The target was methylated-DNA--protein-cysteine methyltransferase, a DNA repair protein, from an unclassified Planctomycetota bacterium. Its binding site was largely helical, mixing nonpolar and charged side chains, with loops around the edges.

Target sequence: MSPGKPREKSAPELLQDIRVQRVLATVDSIPRGRVASYGQVAEEAGLPRAARFVGSTLRRFVNHSGVPWHRVLGSDGTIRVAGGTARDQAQLLRAEGVAVKNGRVRLEDCGWDPED

The starting design was a 63-residue minibinder: SKRRRRRRLFRWFKFLYKRLKEILGDDEEEIRRRLEKVFEAVKEEYGVEDMTFEEFMEELLAA

The predicted pose of the binder on its target:
Amino acid sequence: MSPGKPREKSAPELLQDIRVQRVLATVDSIPRGRVASYGQVAEEAGLPRAARFVGSTLRRFVNHSGVPWHRVLGSDGTIRVAGGTARDQAQLLRAEGVAVKNGRVRLEDCGWDPED
Amino acid sequence: SKRRRRRRLFRWFKFLYKRLKEILGDDEEEIRRRLEKVFEAVKEEYGVEDMTFEEFMEELLAA
């Protein structure tokens, strides 16, 4: 057991940065069967032009947040994560009724509209 | 817009409440203390400075 990771300390780390909280809260609100781009999440989190920050936040906190990270894609609909994680993302999306072809989703078919 | 900022504020705080419940369990007094600290720090930015924290929490938990 690593001395730098007591169980209660993992969860508080996501609470220390308002930007992280806003990104995770935004992703958490994407409904089942809908998807959003990294840039759209950034805009909804009040962090315009911060798509890279969204990506790094999701990578850093995926195991501690429980948010539906699999619903976030590139603006062209592509799965941006690599390797086995890409396979996992496609499977999770398909389980929600989202069609995934060659690592790509048609955003016009299932894009999230946060105003509705 | 005001409606948009209000929606984003409640979305954010619903997420915070859920995470604080996971950490603090049934310690509702401490959960509310932590939420109040953040709410007071951001309420002007979100255009809700006339709203009391108690009013905010009632609406947050009713949804």

All structures and binding effects here came from computer prediction, not laboratory measurement. Each mutant made two swaps in the incumbent, the best binder so far.

## Mutant 1: F15M and R19N

Binder F15 had rested against target L14, L24, A25 and D28, while R19 hydrogen-bonded to the backbone of target S65. Given these swaps, the model expected greatly diminished binding. It could not place the mutant reliably, so a need for the aromatic ring was only a guess.

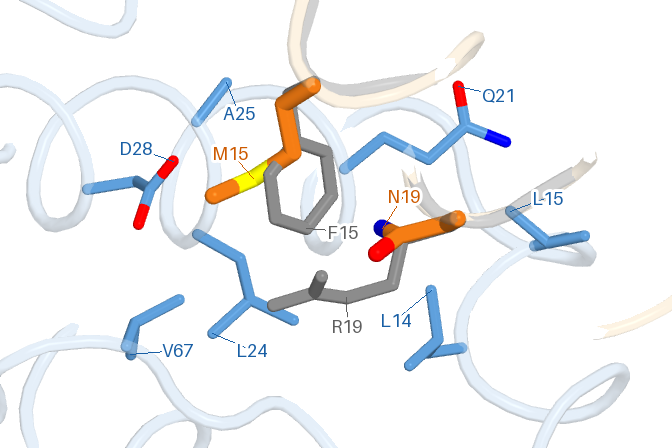
F15M and R19N overlaid on the earlier pose near target L14, L24, A25 and D28, with old side chains gray, new ones orange and target residues blue. Throughout, dashed lines are the polar contacts of just the one model drawn; the text goes by what most predictions agree on, which may be fewer bonds.

## Mutant 2: R8H and F15L

Binder R8 had formed a salt bridge and a backbone hydrogen bond with target E44, and F15 covered the patch around target L24. The computed result was far weaker binding, with no dependable pose. Losing both a charge and a broad ring may have unseated the binder's first helix.

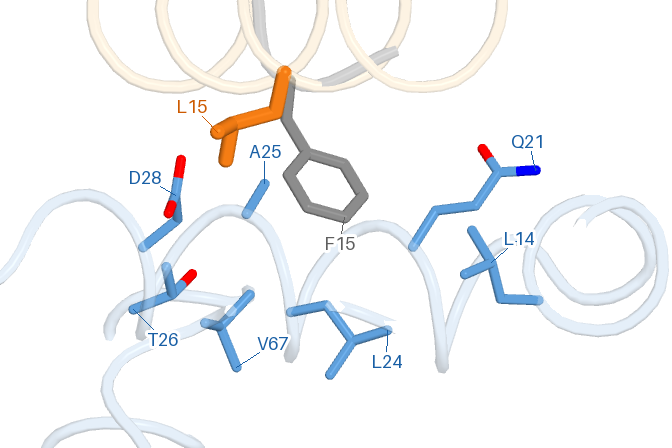
F15L overlaid on the earlier pose near target L14, L24, A25 and D28.

## Mutant 3: R7N and R8L

Both binder arginines had paired with target E44, and R7 also reached target E115 and the P114 backbone. Against the incumbent, the prediction was worse. N7 made no lasting contact and L8 leaned on target A45, suggesting that neutral side chains served this acidic patch poorly.

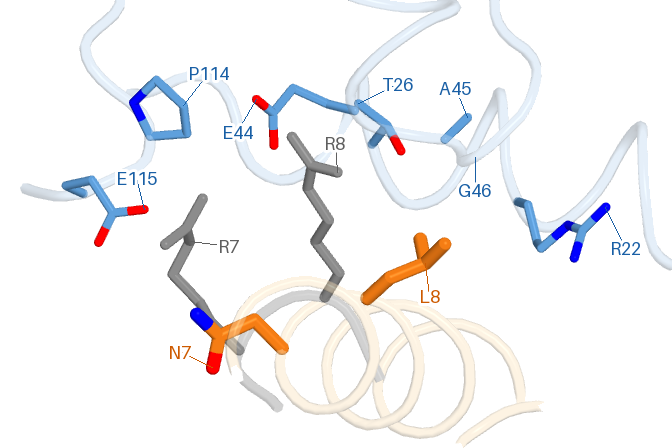
R7N and R8L with target E44, A45, P114 and E115.

## Mutant 4: R8M and F15Y

Binder R8 had engaged target E44, and F15's contacts included target L14. With these swaps built in, the target was predicted to find the binder a looser partner. The pose shifted: M8 lay against target R22 and A45, while Y15 kept target L24, A25 and D28 but lost L14. Either the missing charge or the added hydroxyl could have been responsible.

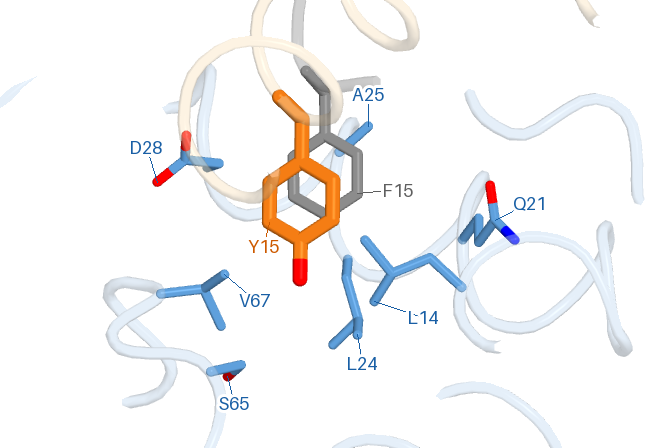
F15Y with target L14, L24, A25 and D28.

## Mutant 5: R11K and I23G

Binder R11 had touched target A25 and W112, hydrogen-bonded to S29 and paired with E44. Binder I23 lay on target A11, P12 and L15. The swaps were predicted to leave complex formation about the same. K11 only grazed the target and G23 had no stable contact, so neither original side chain seemed essential.

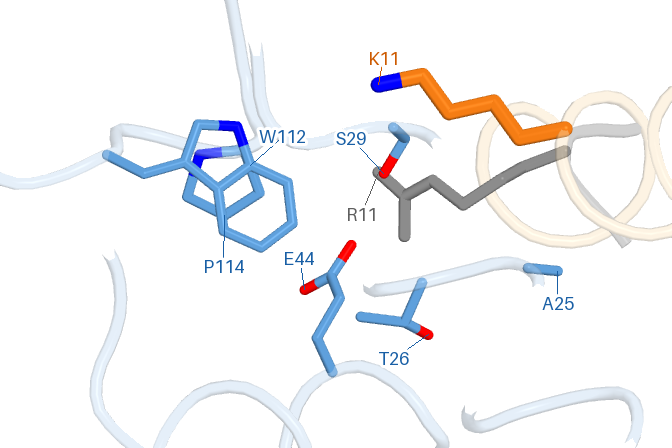
R11K with target A25, S29, E44 and W112.

## Mutant 6: R8H and R11N

Both binder arginines had made salt bridges to target E44. The predicted call was reduced binding. H8 settled on target A45, and N11 brushed target A25 and S29. Since losing R11's bridge had been tolerated before, R8 seemed the likelier source of the cost.

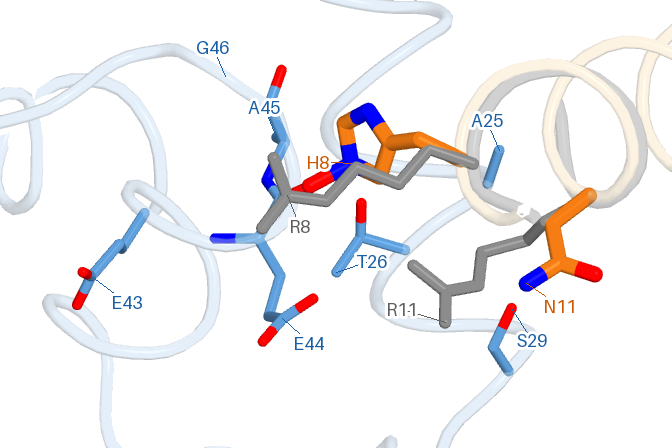
R8H and R11N with target A25, S29, E44 and A45.

## Mutant 7: K18D and Y46M

Binder K18 had paired with target D28, while Y46, on the second helix, lay against target R22 and hydrogen-bonded to it. Here the model expected diminished binding. D18 found no steady partner and M46 scarcely reached target R22. Repulsion between the two aspartates may have compounded the loss of the ring.

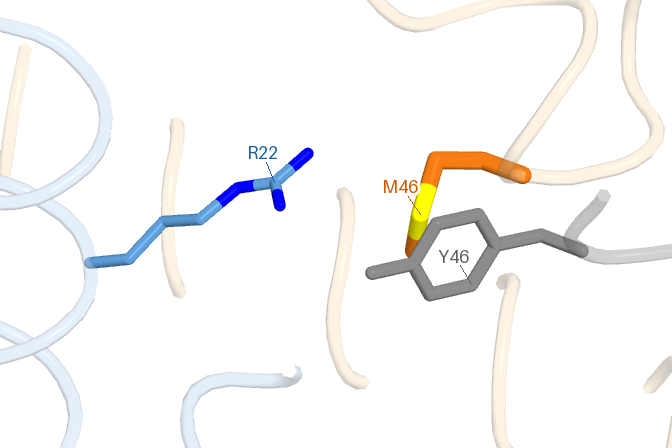
Y46M with target R22.

## Mutant 8: R11M and R34H

Binder R11 had contacted target A25, S29, E44 and W112, whereas R34, on the second helix, had no regular partner. Binding was computed to be tighter, and this mutant became the incumbent. M11 fitted against target A25, T26 and S29, and H34 lightly touched target L15. A flexible nonpolar chain plausibly suited the small residues facing position 11, though neither swap was tested alone.

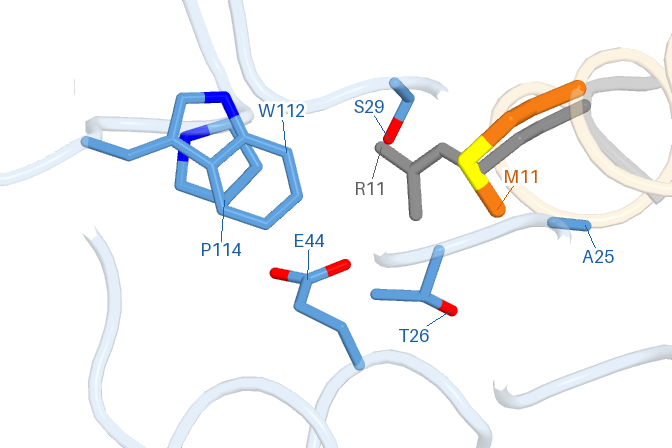
R11M with target A25, T26, S29 and E44.

## Mutant 9: R4D and E45Y

Binder R4 had formed a salt bridge with target E115, and binder E45 another with target R22. Relative to the incumbent, predicted binding was far worse. No reliable pose emerged, but removing both charge pairs and putting an acid near target E115 offered a plausible explanation.

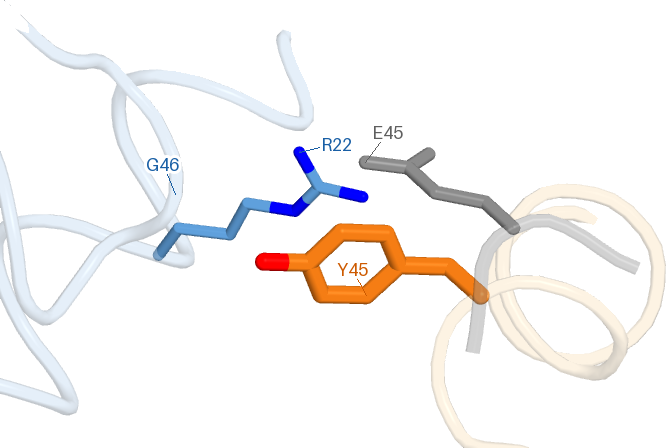
E45Y with target R22 and G46.

## Mutant 10: W12F and E28M

Binder W12 had covered target I18, Q21, R22 and A25, hydrogen-bonding to Q21, while binder E28 had no stable contact. The model made this a tighter partner for the target, and both swaps were carried forward. F12 retained target I18, Q21 and R22 without the hydrogen bond, and M28 stayed unengaged. Binder I23 gained target L14, and binder L24 and H34 gained target A11, so the smaller ring perhaps let the helices settle differently.

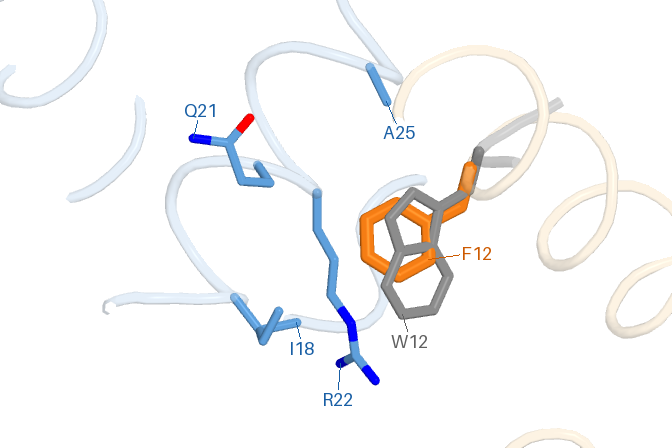
W12F with target I18, Q21, R22 and A25.

## Mutant 11: L16V and H34W

Binder L16 had leaned on target Q21, and H34 on target A11, P12 and L15. In the prediction, these swaps strongly disfavored complex formation. W34 kept the histidine's partners, but V16 only skimmed target L14. Valine's shorter reach and poorer fit in helices may have mattered, as may tryptophan's bulk.

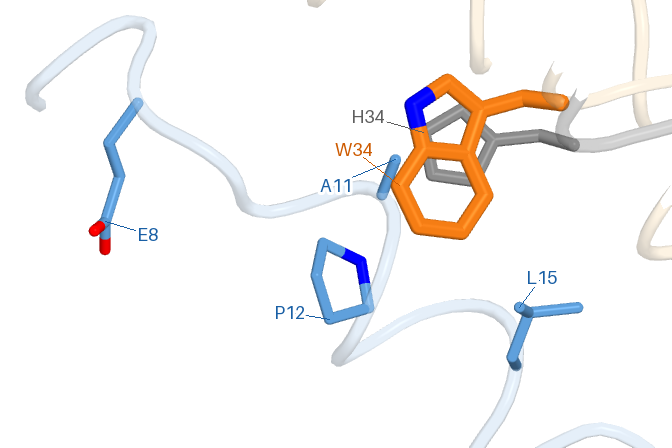
H34W with target A11, P12 and L15.

## Mutant 12: F12Y and L16T

Binder F12 had contacted target I18, Q21 and R22, sharing Q21 with binder L16. The model's verdict was sharply reduced binding. Y12 kept only target R22, T16 lost steady contact, and binder R4's bridge to target E115 disappeared. Hydroxyl groups, which are costly to bury unpaired, probably suited this face poorly.

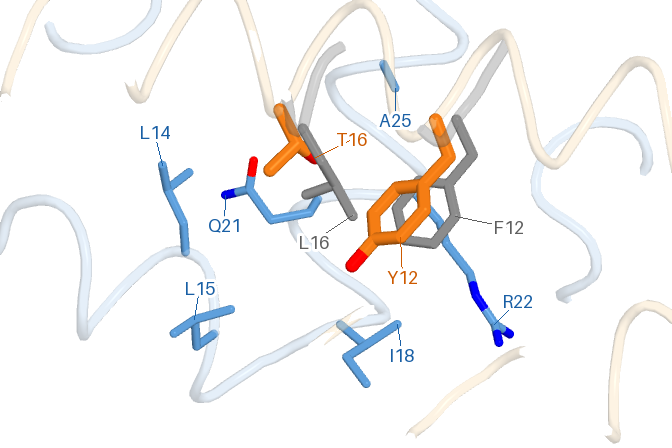
F12Y and L16T with target I18, Q21 and R22.

## Mutant 13: E30W and Y46D

Binder E30 had lacked a steady partner, while Y46 rested on target R22. Given this pair, expected binding fell greatly. W30 met target E8, and D46 formed a salt bridge with target R22 while binder E45 lost its own. The mutant apparently traded one bridge for another and gave up an aromatic contact.

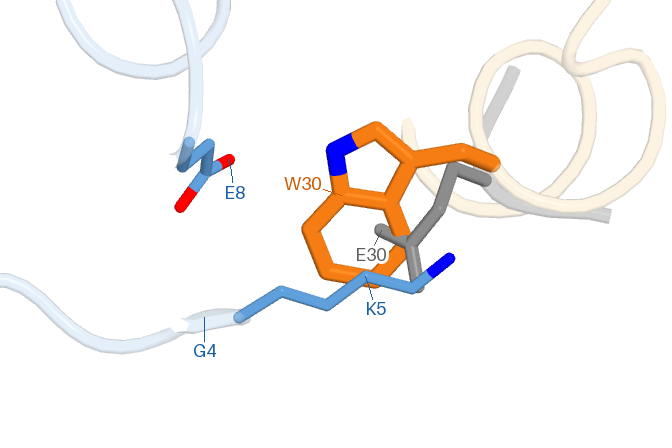
E30W with target G4, K5 and E8.

## Mutant 14: F15M and I23F

Binder F15 had sat among target L24, A25, D28 and V67, and I23 against target S10, A11 and L14. Computed binding was much weaker, without a trustworthy pose. The echo of mutant 1 cast suspicion on F15M, although crowding by F23 remained possible.

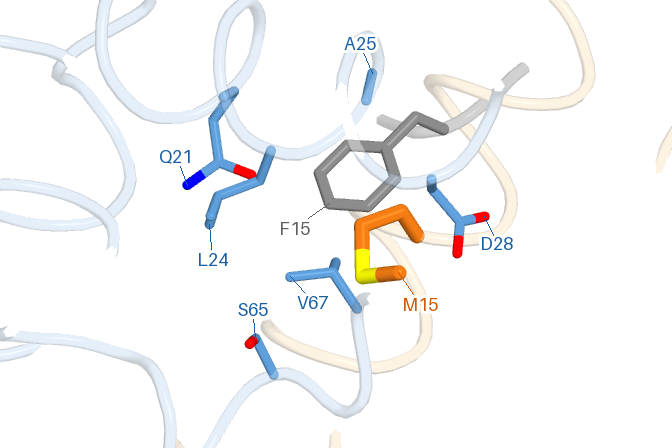
F15M with target L24, A25, D28 and V67.

## Mutant 15: D27N and E29A

Neither binder D27, in the loop, nor E29, on the second helix, had steadily touched the target. Against the incumbent the prediction was better, and this mutant took its place. N27 and A29 remained unengaged, while binder L20 gained target L14 and binder L24 lost target A11. These contacts did not explain the gain, though removing two negative charges might have acted at a distance.

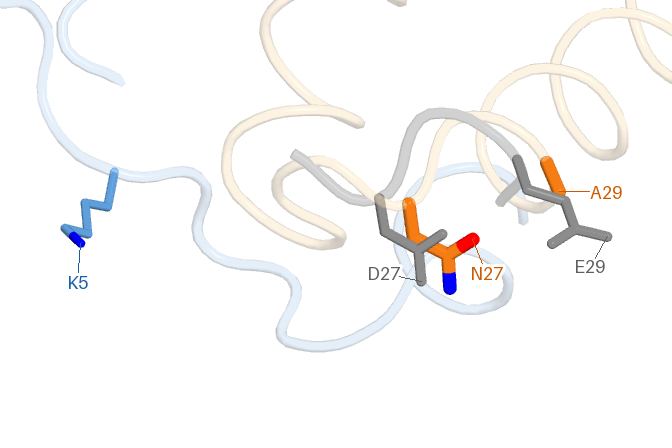
D27N and E29A with target K5.

## Mutant 16: F12L and V42T

Binder F12 had lain on target Q21 and R22, and V42 had grazed target I18 and R22. With these swaps, the modelled binder was an essentially unchanged partner, so the incumbent stayed. L12 kept both contacts and T42 brushed target R22, suggesting that position 12 needed nonpolar bulk more than a ring.

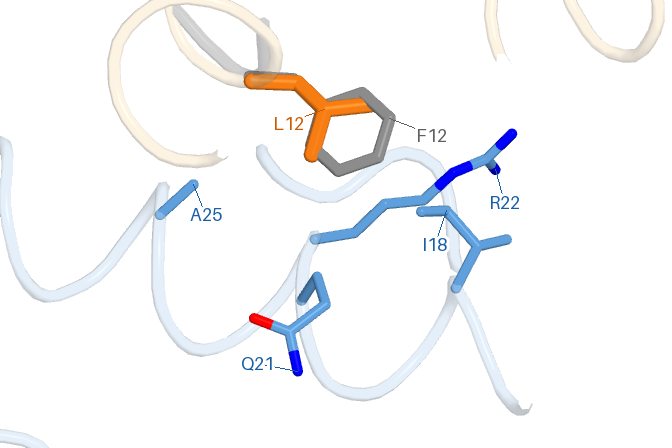
F12L with target I18, Q21 and R22.

## Mutant 17: F12Y and F15L

Binder F12 had touched target Q21 and R22, and F15 the patch around target L24 and V67. The swaps were predicted to disfavor complex formation heavily, and the binder could not be placed with confidence. Each had already appeared in a much poorer mutant, so either or both could have contributed.

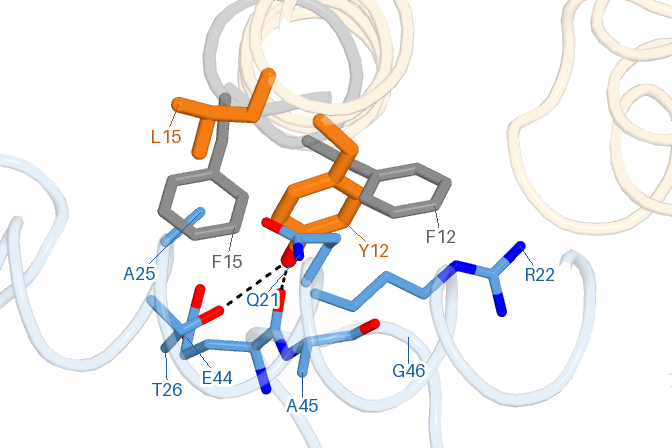
F12Y and F15L with target Q21, R22, A25 and E44.

## The resulting design

The overall best was mutant 15, carrying R11M, W12F, D27N, E28M, E29A and R34H. It was predicted to bind far better than the start, through a confidently modelled interface.

Final sequence: SKRRRRRRLFMFFKFLYKRLKEILGDNMAEIRRHLEKVFEAVKEEYGVEDMTFEEFMEELLAA

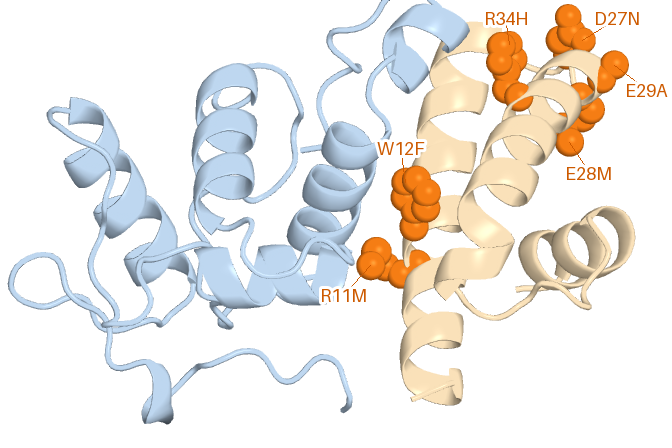
The final complex, with the target pale blue, the binder pale orange and side chains that differ from the start as orange spheres.

## What the predictions favored

The predictions favored a first binder helix with a nonpolar face: methionine at 11 against target A25 and T26, phenylalanine or leucine at 12, phenylalanine at 15 on the patch around target L24, and leucine at 16 beside target Q21. Positive charges flanked that face, with binder R7 and R8 meeting target E44 and binder K18 meeting target D28.

On the second helix, binder E45 and Y46 held target R22 with an acid and a ring, while binder H34 and V38 covered target L15. Because swaps came in pairs, preferences at single positions remained inferences.

The changes to avoid were replacing binder F15, adding hydroxyls at 12 and 16, shortening L16, losing the ring at 46, and removing or reversing the charges at 4, 7, 8, 18 and 45.